The target is a DUF2383 domain-containing protein from Acidobacteriota, possibly a single domain of it.

Target sequence: MDENNVISVVENLIETNRDGQKGYKDAAEHVKRPDLKTYFNEQSMERGRFAMELQAELAKLGKPDKKVSGSAGGAMHRAWIDTKVALGGGDKTILESVEAGEDDAKDTYNKALSGNLPETVKAMVQRQAASVQRAHDKVRDLRDQAKAAA

Starting binder sequence: DRELFRRLARREDPELIEKIREVKARRGNGKPPPSKFSPEEREAARLAIRIVLGEDTDDFTAADLDAIARELRKFFREERAQ

Structure prediction before any mutation:
């Protein structure tokens, strides 16, 4: 994998984590269950940390001043979540939306790992991917519990 | 960037998107009772139209947007009753 491809992969992962950071924070502000609010805030902070770790790697790859924010698509998705909540969507609705975003984040990490990343980058991305996978599985389980209780 | 949003919305809200398509298909066919919706509800309708149809909201009348918002509100009331 050439150096430009590695830079592009790292930039994409930063964007994904910024979307996740903002998405979890927005979800935490809307959920009614206190346990979901706590968990979503913790996940938001973790995604911010992942973005910072990846940003440091981007600097080592020759892009120290490159700033990568979340995507326009992620912002639209958060606006859609806010809209559904305003029209009467509850915690089940929010969990469904968070799970969809986490499924996309999980797939983005798996795609990044299918390439030939340098060992220092690969180890970090593998650790972050494991955390994203665990979060996805937990959110899916919480969504399924909320669906069954309805 | 719009593709991410469409992918997420299709995965999370397939039933809601189908109801929006049904409202579009019957616009101009029947005349439901007049109703008024908040600016927030109309913005929800605009976003739904952009997601589902990939269309500019400029082609939709206030009545069209009200019909979509009414269907979205009904959808969530029915979910809460279950």

All structures and binding effects here are computational predictions, with no experimental measurements behind them.

## Candidate 1

F76A/E79N, in the binder's fourth helix, scores below the starting design. Neither version settles into a reliable pose on the target, so contacts cannot explain the difference. The start remains the current lead.

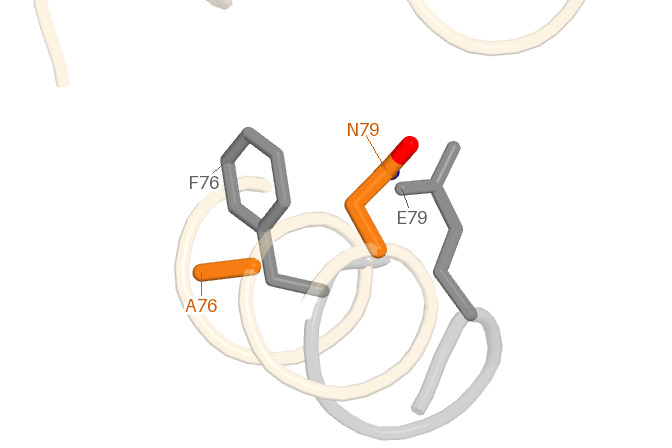
F76A/E79N with the old binder overlaid on the new pose, old side chains gray and new ones orange; target residues, blue in these close-ups, are too distant to appear. Only one of the repeated predictions is pictured each time, with dashes for its possible hydrogen bonds; the description keeps to bonds found in a majority of the models.

## Candidate 2

E22Q/R80A ranks higher and becomes the current lead. The binder now has a defined pose, although Q22 in helix 2 makes no lasting contact and A80 in helix 4 only grazes target A150. Both changes remove a charge, but the contacts do not show why the pair helps.

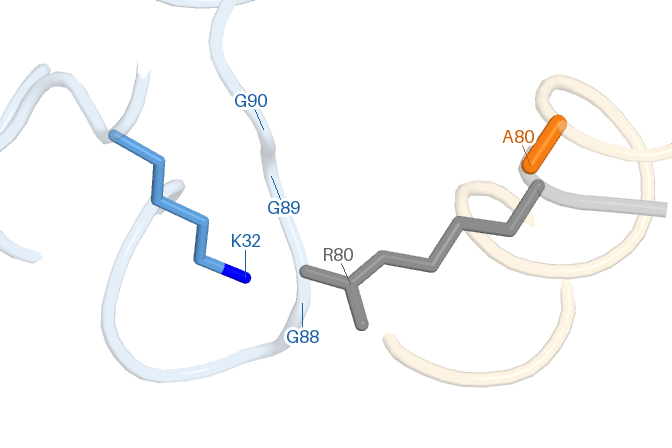
R80A near target K32, G88, G89 and G90.

## Candidate 3

L4Q/R73Y brings a large predicted loss, leaving no dependable pose. In the current lead, L4 in helix 1 rests against target D104, and R73 in helix 4 brushes target L87. Either the polar glutamine or the bulky tyrosine could be responsible.

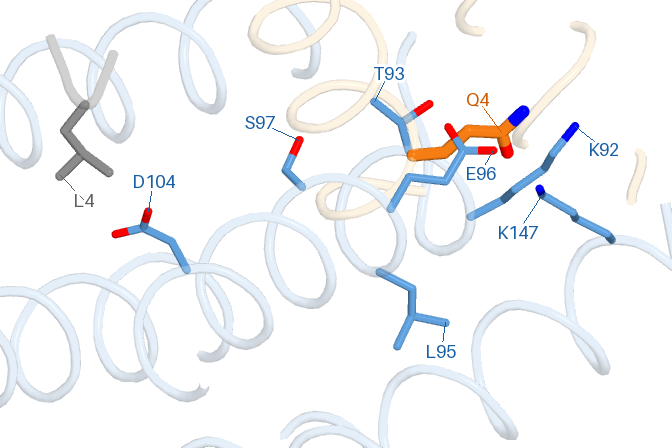
L4Q overlaid on the earlier pose, with target residues including E96, S97 and D104.

## Candidate 4

R11N/D13Y scores far below the current lead, and its placement becomes uncertain. Binder R11 formed salt bridges with target E99 and D103. D13, in the following loop, hydrogen-bonded to target W80 and paired with K84, despite lying near the like-charged E96. Removing both charges plausibly costs these complementary pairings.

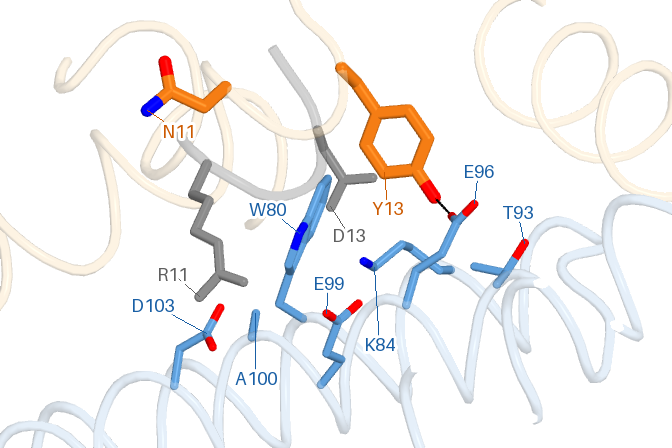
R11N/D13Y with target residues including W80, K84, E99 and D103.

## Candidate 5

L8R/I51L gives a predicted gain and is carried forward. In helix 1, L8 lay against target H77 and A100, whereas R8 forms a salt bridge with the acidic D104. In helix 3, I51 touched only target A79, while L51 also reaches the hydrophobic side chains of M76 and W80. Either change could account for the gain.

Elsewhere, binder D1 gains hydrogen bonds to the backbone of target A72 and G73. Binder L4 and R7 let go of D104, and F5 loses its contact with G73.

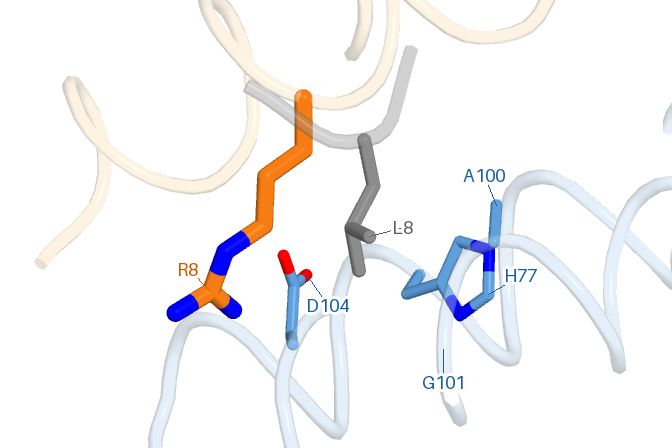
L8R among target H77, A100, G101 and D104.

## Candidate 6

E12Q/D13M ranks far lower, with no trustworthy pose. E12 in helix 1 hydrogen-bonded to target H77 and S97, and both it and binder D13 formed salt bridges with K84. Glutamine can still hydrogen-bond, but neither replacement is charged, so the likely cost is leaving that lysine without its two acidic partners.

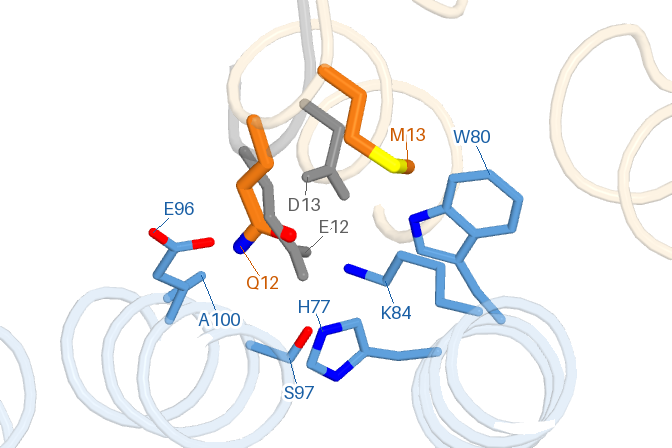
E12Q/D13M overlaid on the earlier pose, with target residues including H77, W80, K84 and S97.

## Candidate 7

With L16E/L51F, the predicted loss is large and the pose is no longer defined. L16 in helix 2 lay against target W80 and K84, and L51 against M76, A79 and W80. A charge beside the tryptophan ring may be unfavorable, or phenylalanine may crowd the space that leucine filled.

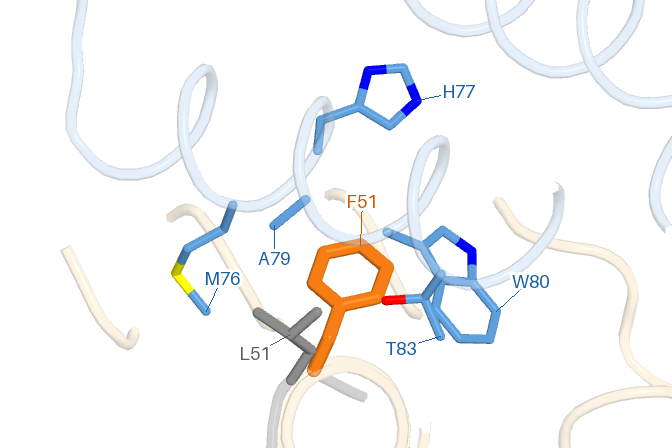
L51F overlaid on the earlier pose, beside target M76, H77, A79, W80 and T83.

## Candidate 8

F5L/P14R scores far below the current lead. F5 in helix 1 spanned target M76, H77 and W80, but the smaller leucine reaches only W80. Position 14, in helix 2, makes no consistent contact before or after.

Binder D1 also loses its hold on target A72 and G73, while R10 gains salt bridges to E99 and D103 and touches A100. The new pairings apparently do not compensate for the reduced packing, though losing the proline may matter too.

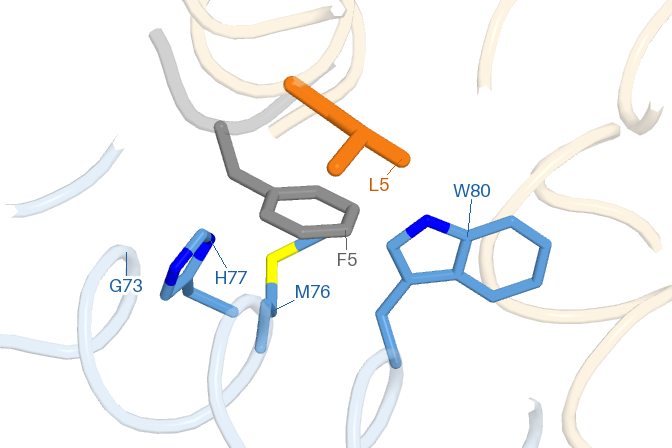
F5L beside target G73, M76, H77 and W80.

## Candidate 9

R8K/D13S produces a large predicted loss and an unreliable pose. Lysine keeps the charge that binder R8 offered target D104, though with less reach. Serine cannot reproduce D13's salt bridge to target K84. All three replacements of D13 so far accompany large losses, which suggests it matters, but each comes with a second change.

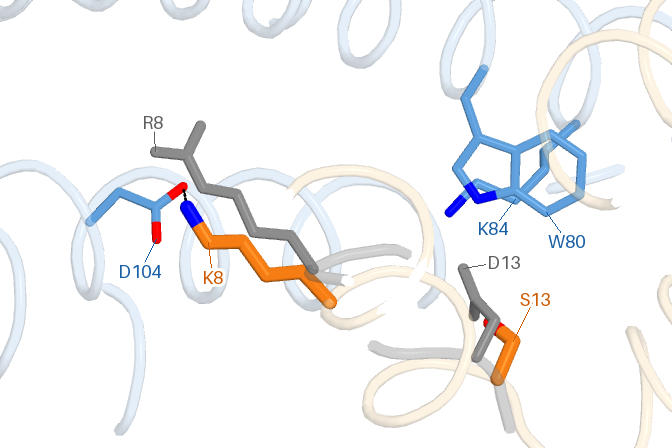
R8K/D13S with target W80, K84 and D104.

## Candidate 10

R73G alone ranks far lower. Arginine and glycine both just skim target L87. Elsewhere, binder D1 loses its hydrogen bond to the target's G73 backbone, and D13 no longer sits close to E96. These small shifts hardly explain the result, and glycine's flexibility may instead destabilize helix 4.

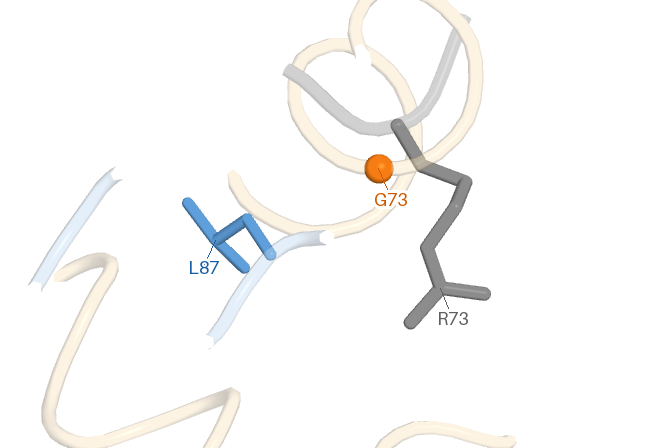
R73G next to target L87.

## Candidate 11

A45E/F76D scores far below the current lead and has no clear pose. A45 in helix 3 lightly touched target L87, while F76 in helix 4 covered target K84, T93 and the loop glycines G88 and G89. Both changes put a carboxylate where a nonpolar group met the target, which probably disrupts packing.

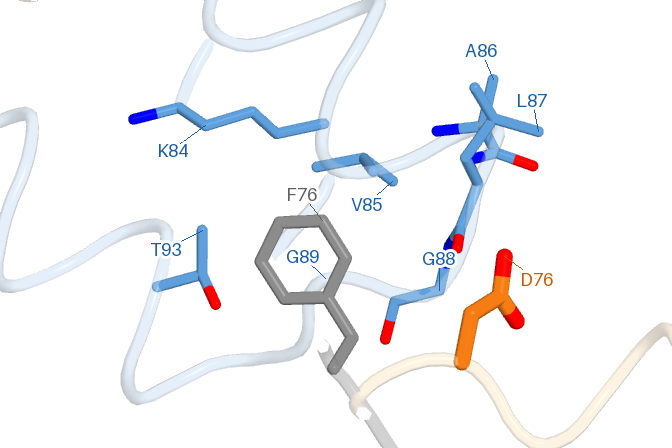
F76D overlaid on the earlier pose, with target residues including K84, L87, G88, G89 and T93.

## Candidate 12

L16I/F76M is a large predicted loss, even though both side chains stay hydrophobic. No convincing pose remains. Isoleucine branches closer to the backbone and may fit poorly where L16 met target W80 and K84. Alternatively, flexible methionine may not replace the ring's packing over the target's glycine loop.

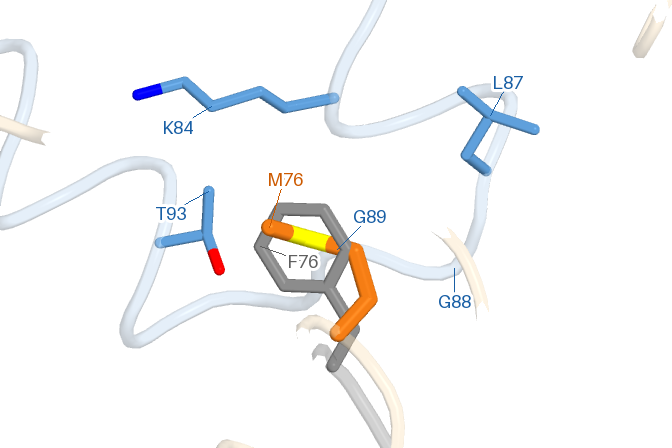
F76M near target K84, L87, G88, G89 and T93.

## Candidate 13

E40K/E79L scores above the current lead and replaces it. In helix 4, E79 had a salt bridge to target K92 but also sat near the like-charged E96. Leucine gives up both and only brushes K92 and T93. Position 40 in helix 3 has no lasting target contact with either side chain, while binder I20 now packs against target W80. Relief of repulsion may contribute, though the two changes are not separated.

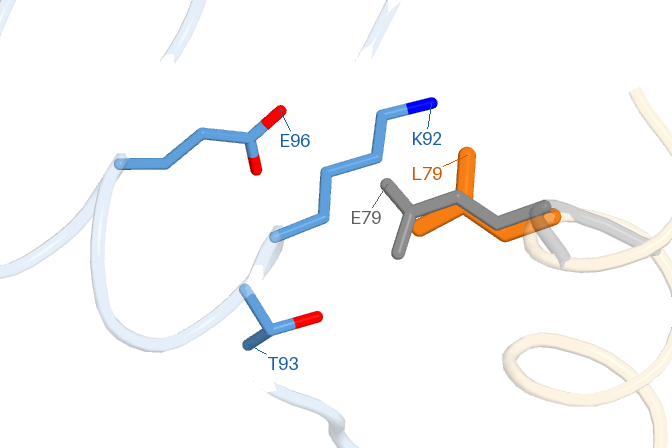
E79L beside target K92, T93 and E96.

## Candidate 14

D59G ranks lower than the current lead. This binder loop position has no persistent target contact in either form, and the only new contact is between binder R8 and target A100. The interface does not explain the drop, which may reflect a looser loop.

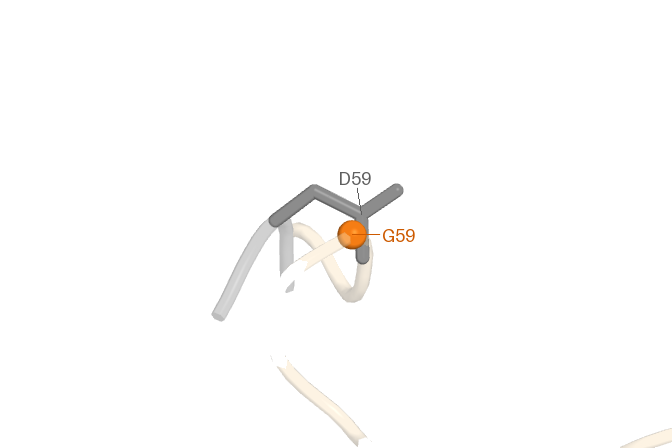
D59G, with no target residue near enough to be shown.

## Candidate 15

F76Y on its own gives a large predicted loss, and the pose becomes uncertain. Phenylalanine lay against target K84, G88, G89 and T93, and tyrosine adds only a hydroxyl. The site seems unable to accommodate the extra length or polarity.

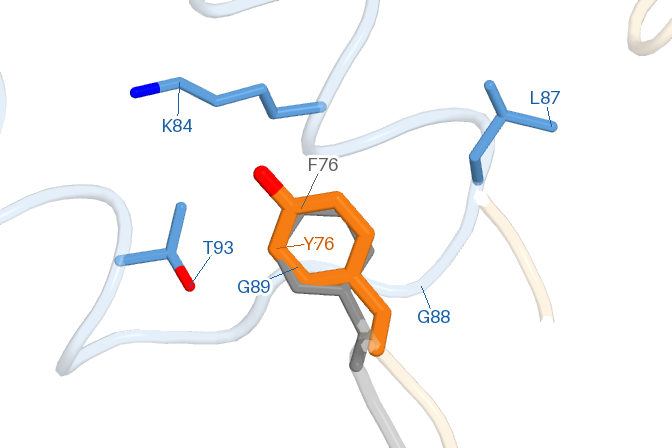
F76Y near target K84, L87, G88, G89 and T93.

## Candidate 16

Q82R ranks higher and is kept. The binder's terminal glutamine grazed target A150, while the arginine finds no steady partner in this model. Binder L51 loses contact with target M76, and R73 loses a hydrogen bond to the L87 backbone. These contacts do not account for the gain.

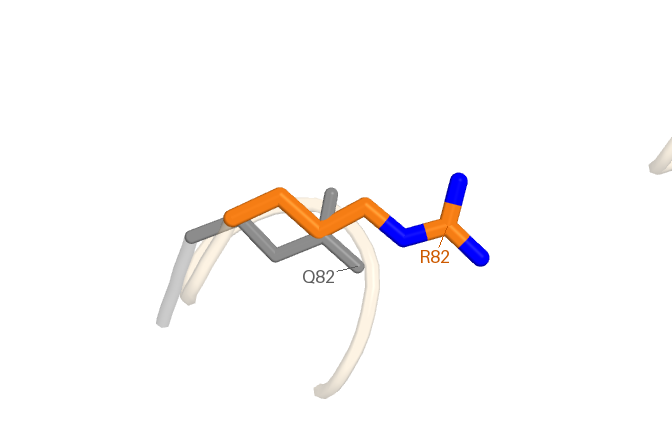
Q82R, with no target residue close enough to draw.

## Candidate 17

F5M/F76S scores far below the current lead, without a credible pose. It removes two aromatic rings: F5 against target M76, H77 and W80, and F76 against target K84, L87, G88 and G89. Flexible methionine and small, polar serine probably leave these surfaces poorly covered, though their separate effects are unknown.

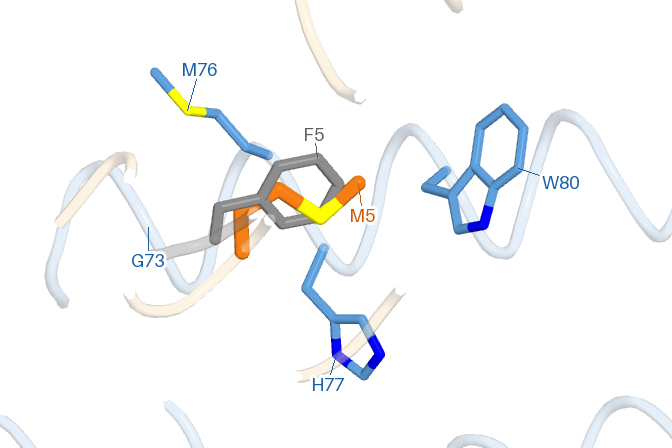
F5M beside target G73, M76, H77 and W80.

## Candidate 18

P34K/F76L yields a predicted gain and becomes the current lead. Loop position 34 has no regular target contact before or after. Binder L76 keeps the hydrophobic contact with target L87 but gives up those with K84, G88 and G89. An aromatic ring is therefore not required here. Leucine's compact, nonpolar shape may suit the site, although the gain could come from P34K.

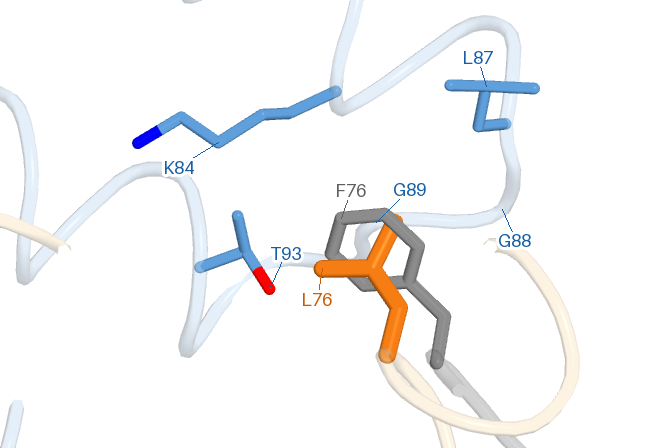
F76L near target K84, L87, G88, G89 and T93.

## Candidate 19

R2A/L65I ranks far lower and is not kept. Position 2 in helix 1 touches target M76 either way, and position 65 in helix 4 has no stable target contact. Binder I20 loses its packing on target W80, and R73 its hydrogen bond to the A86 backbone, while E41 gains contact with L87 and L76 with G89. The binder may have shifted slightly, but the contacts do not identify which change is responsible.

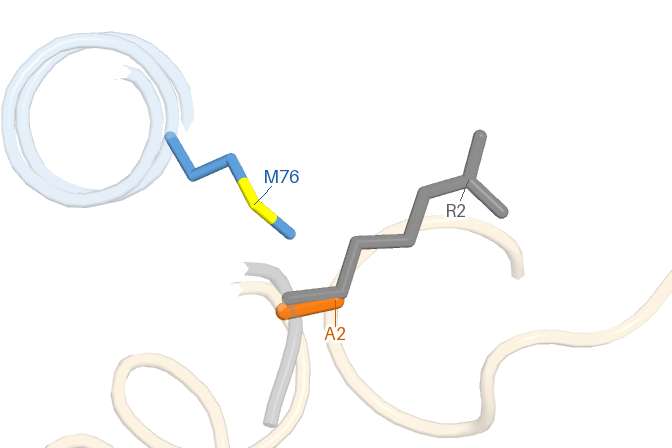
R2A beside target M76.

## The resulting design

The best design is candidate 18, which carries E22Q/R80A, L8R/I51L, E40K/E79L, Q82R and P34K/F76L. It ranks far higher than the start, and its interface is predicted with confidence.

Final binder sequence: DRELFRRRARREDPELIEKIRQVKARRGNGKPPKSKFSPKEREAARLAIRLVLGEDTDDFTAADLDAIARELRKFLRELAAR

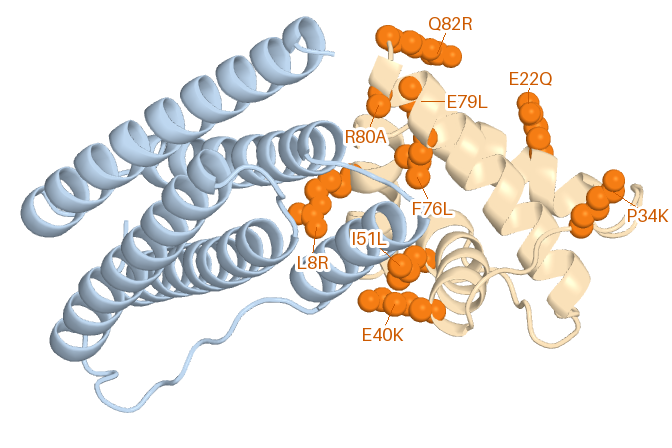
The whole final complex, with the target pale blue, the binder pale orange and side chains that differ from the start as orange spheres.

The predictions favor a hydrophobic cluster around target W80, supplied by binder F5, L16, I20, L51 and V52. The F5 ring also covers target M76 and H77, and L51 reaches A79. A second nonpolar patch centers on target L87, which meets binder A44, L72, L76 and R73, with R73 also hydrogen-bonding to the A86 backbone. At binder position 76, leucine or phenylalanine is preferred.

Complementary charges border these patches. Target K84 pairs with acids at binder positions 12 and 13, which also hydrogen-bond to target H77, S97 and W80. Target D104 pairs with arginines at positions 8 and 11. At the edges, binder D1 and R2 touch target A72 and M76, and R82 makes a backbone hydrogen bond with target K147 in the final model.

The clearest things to avoid, each tested alone, are tyrosine at binder position 76 and glycine at 73 or 59. Paired changes also argue against neutralizing E12 or D13, replacing F5 or L16, and placing acids in the nonpolar patches. Even conservative changes accompany large predicted losses, so the models appear to favor a close match of shape as well as chemistry.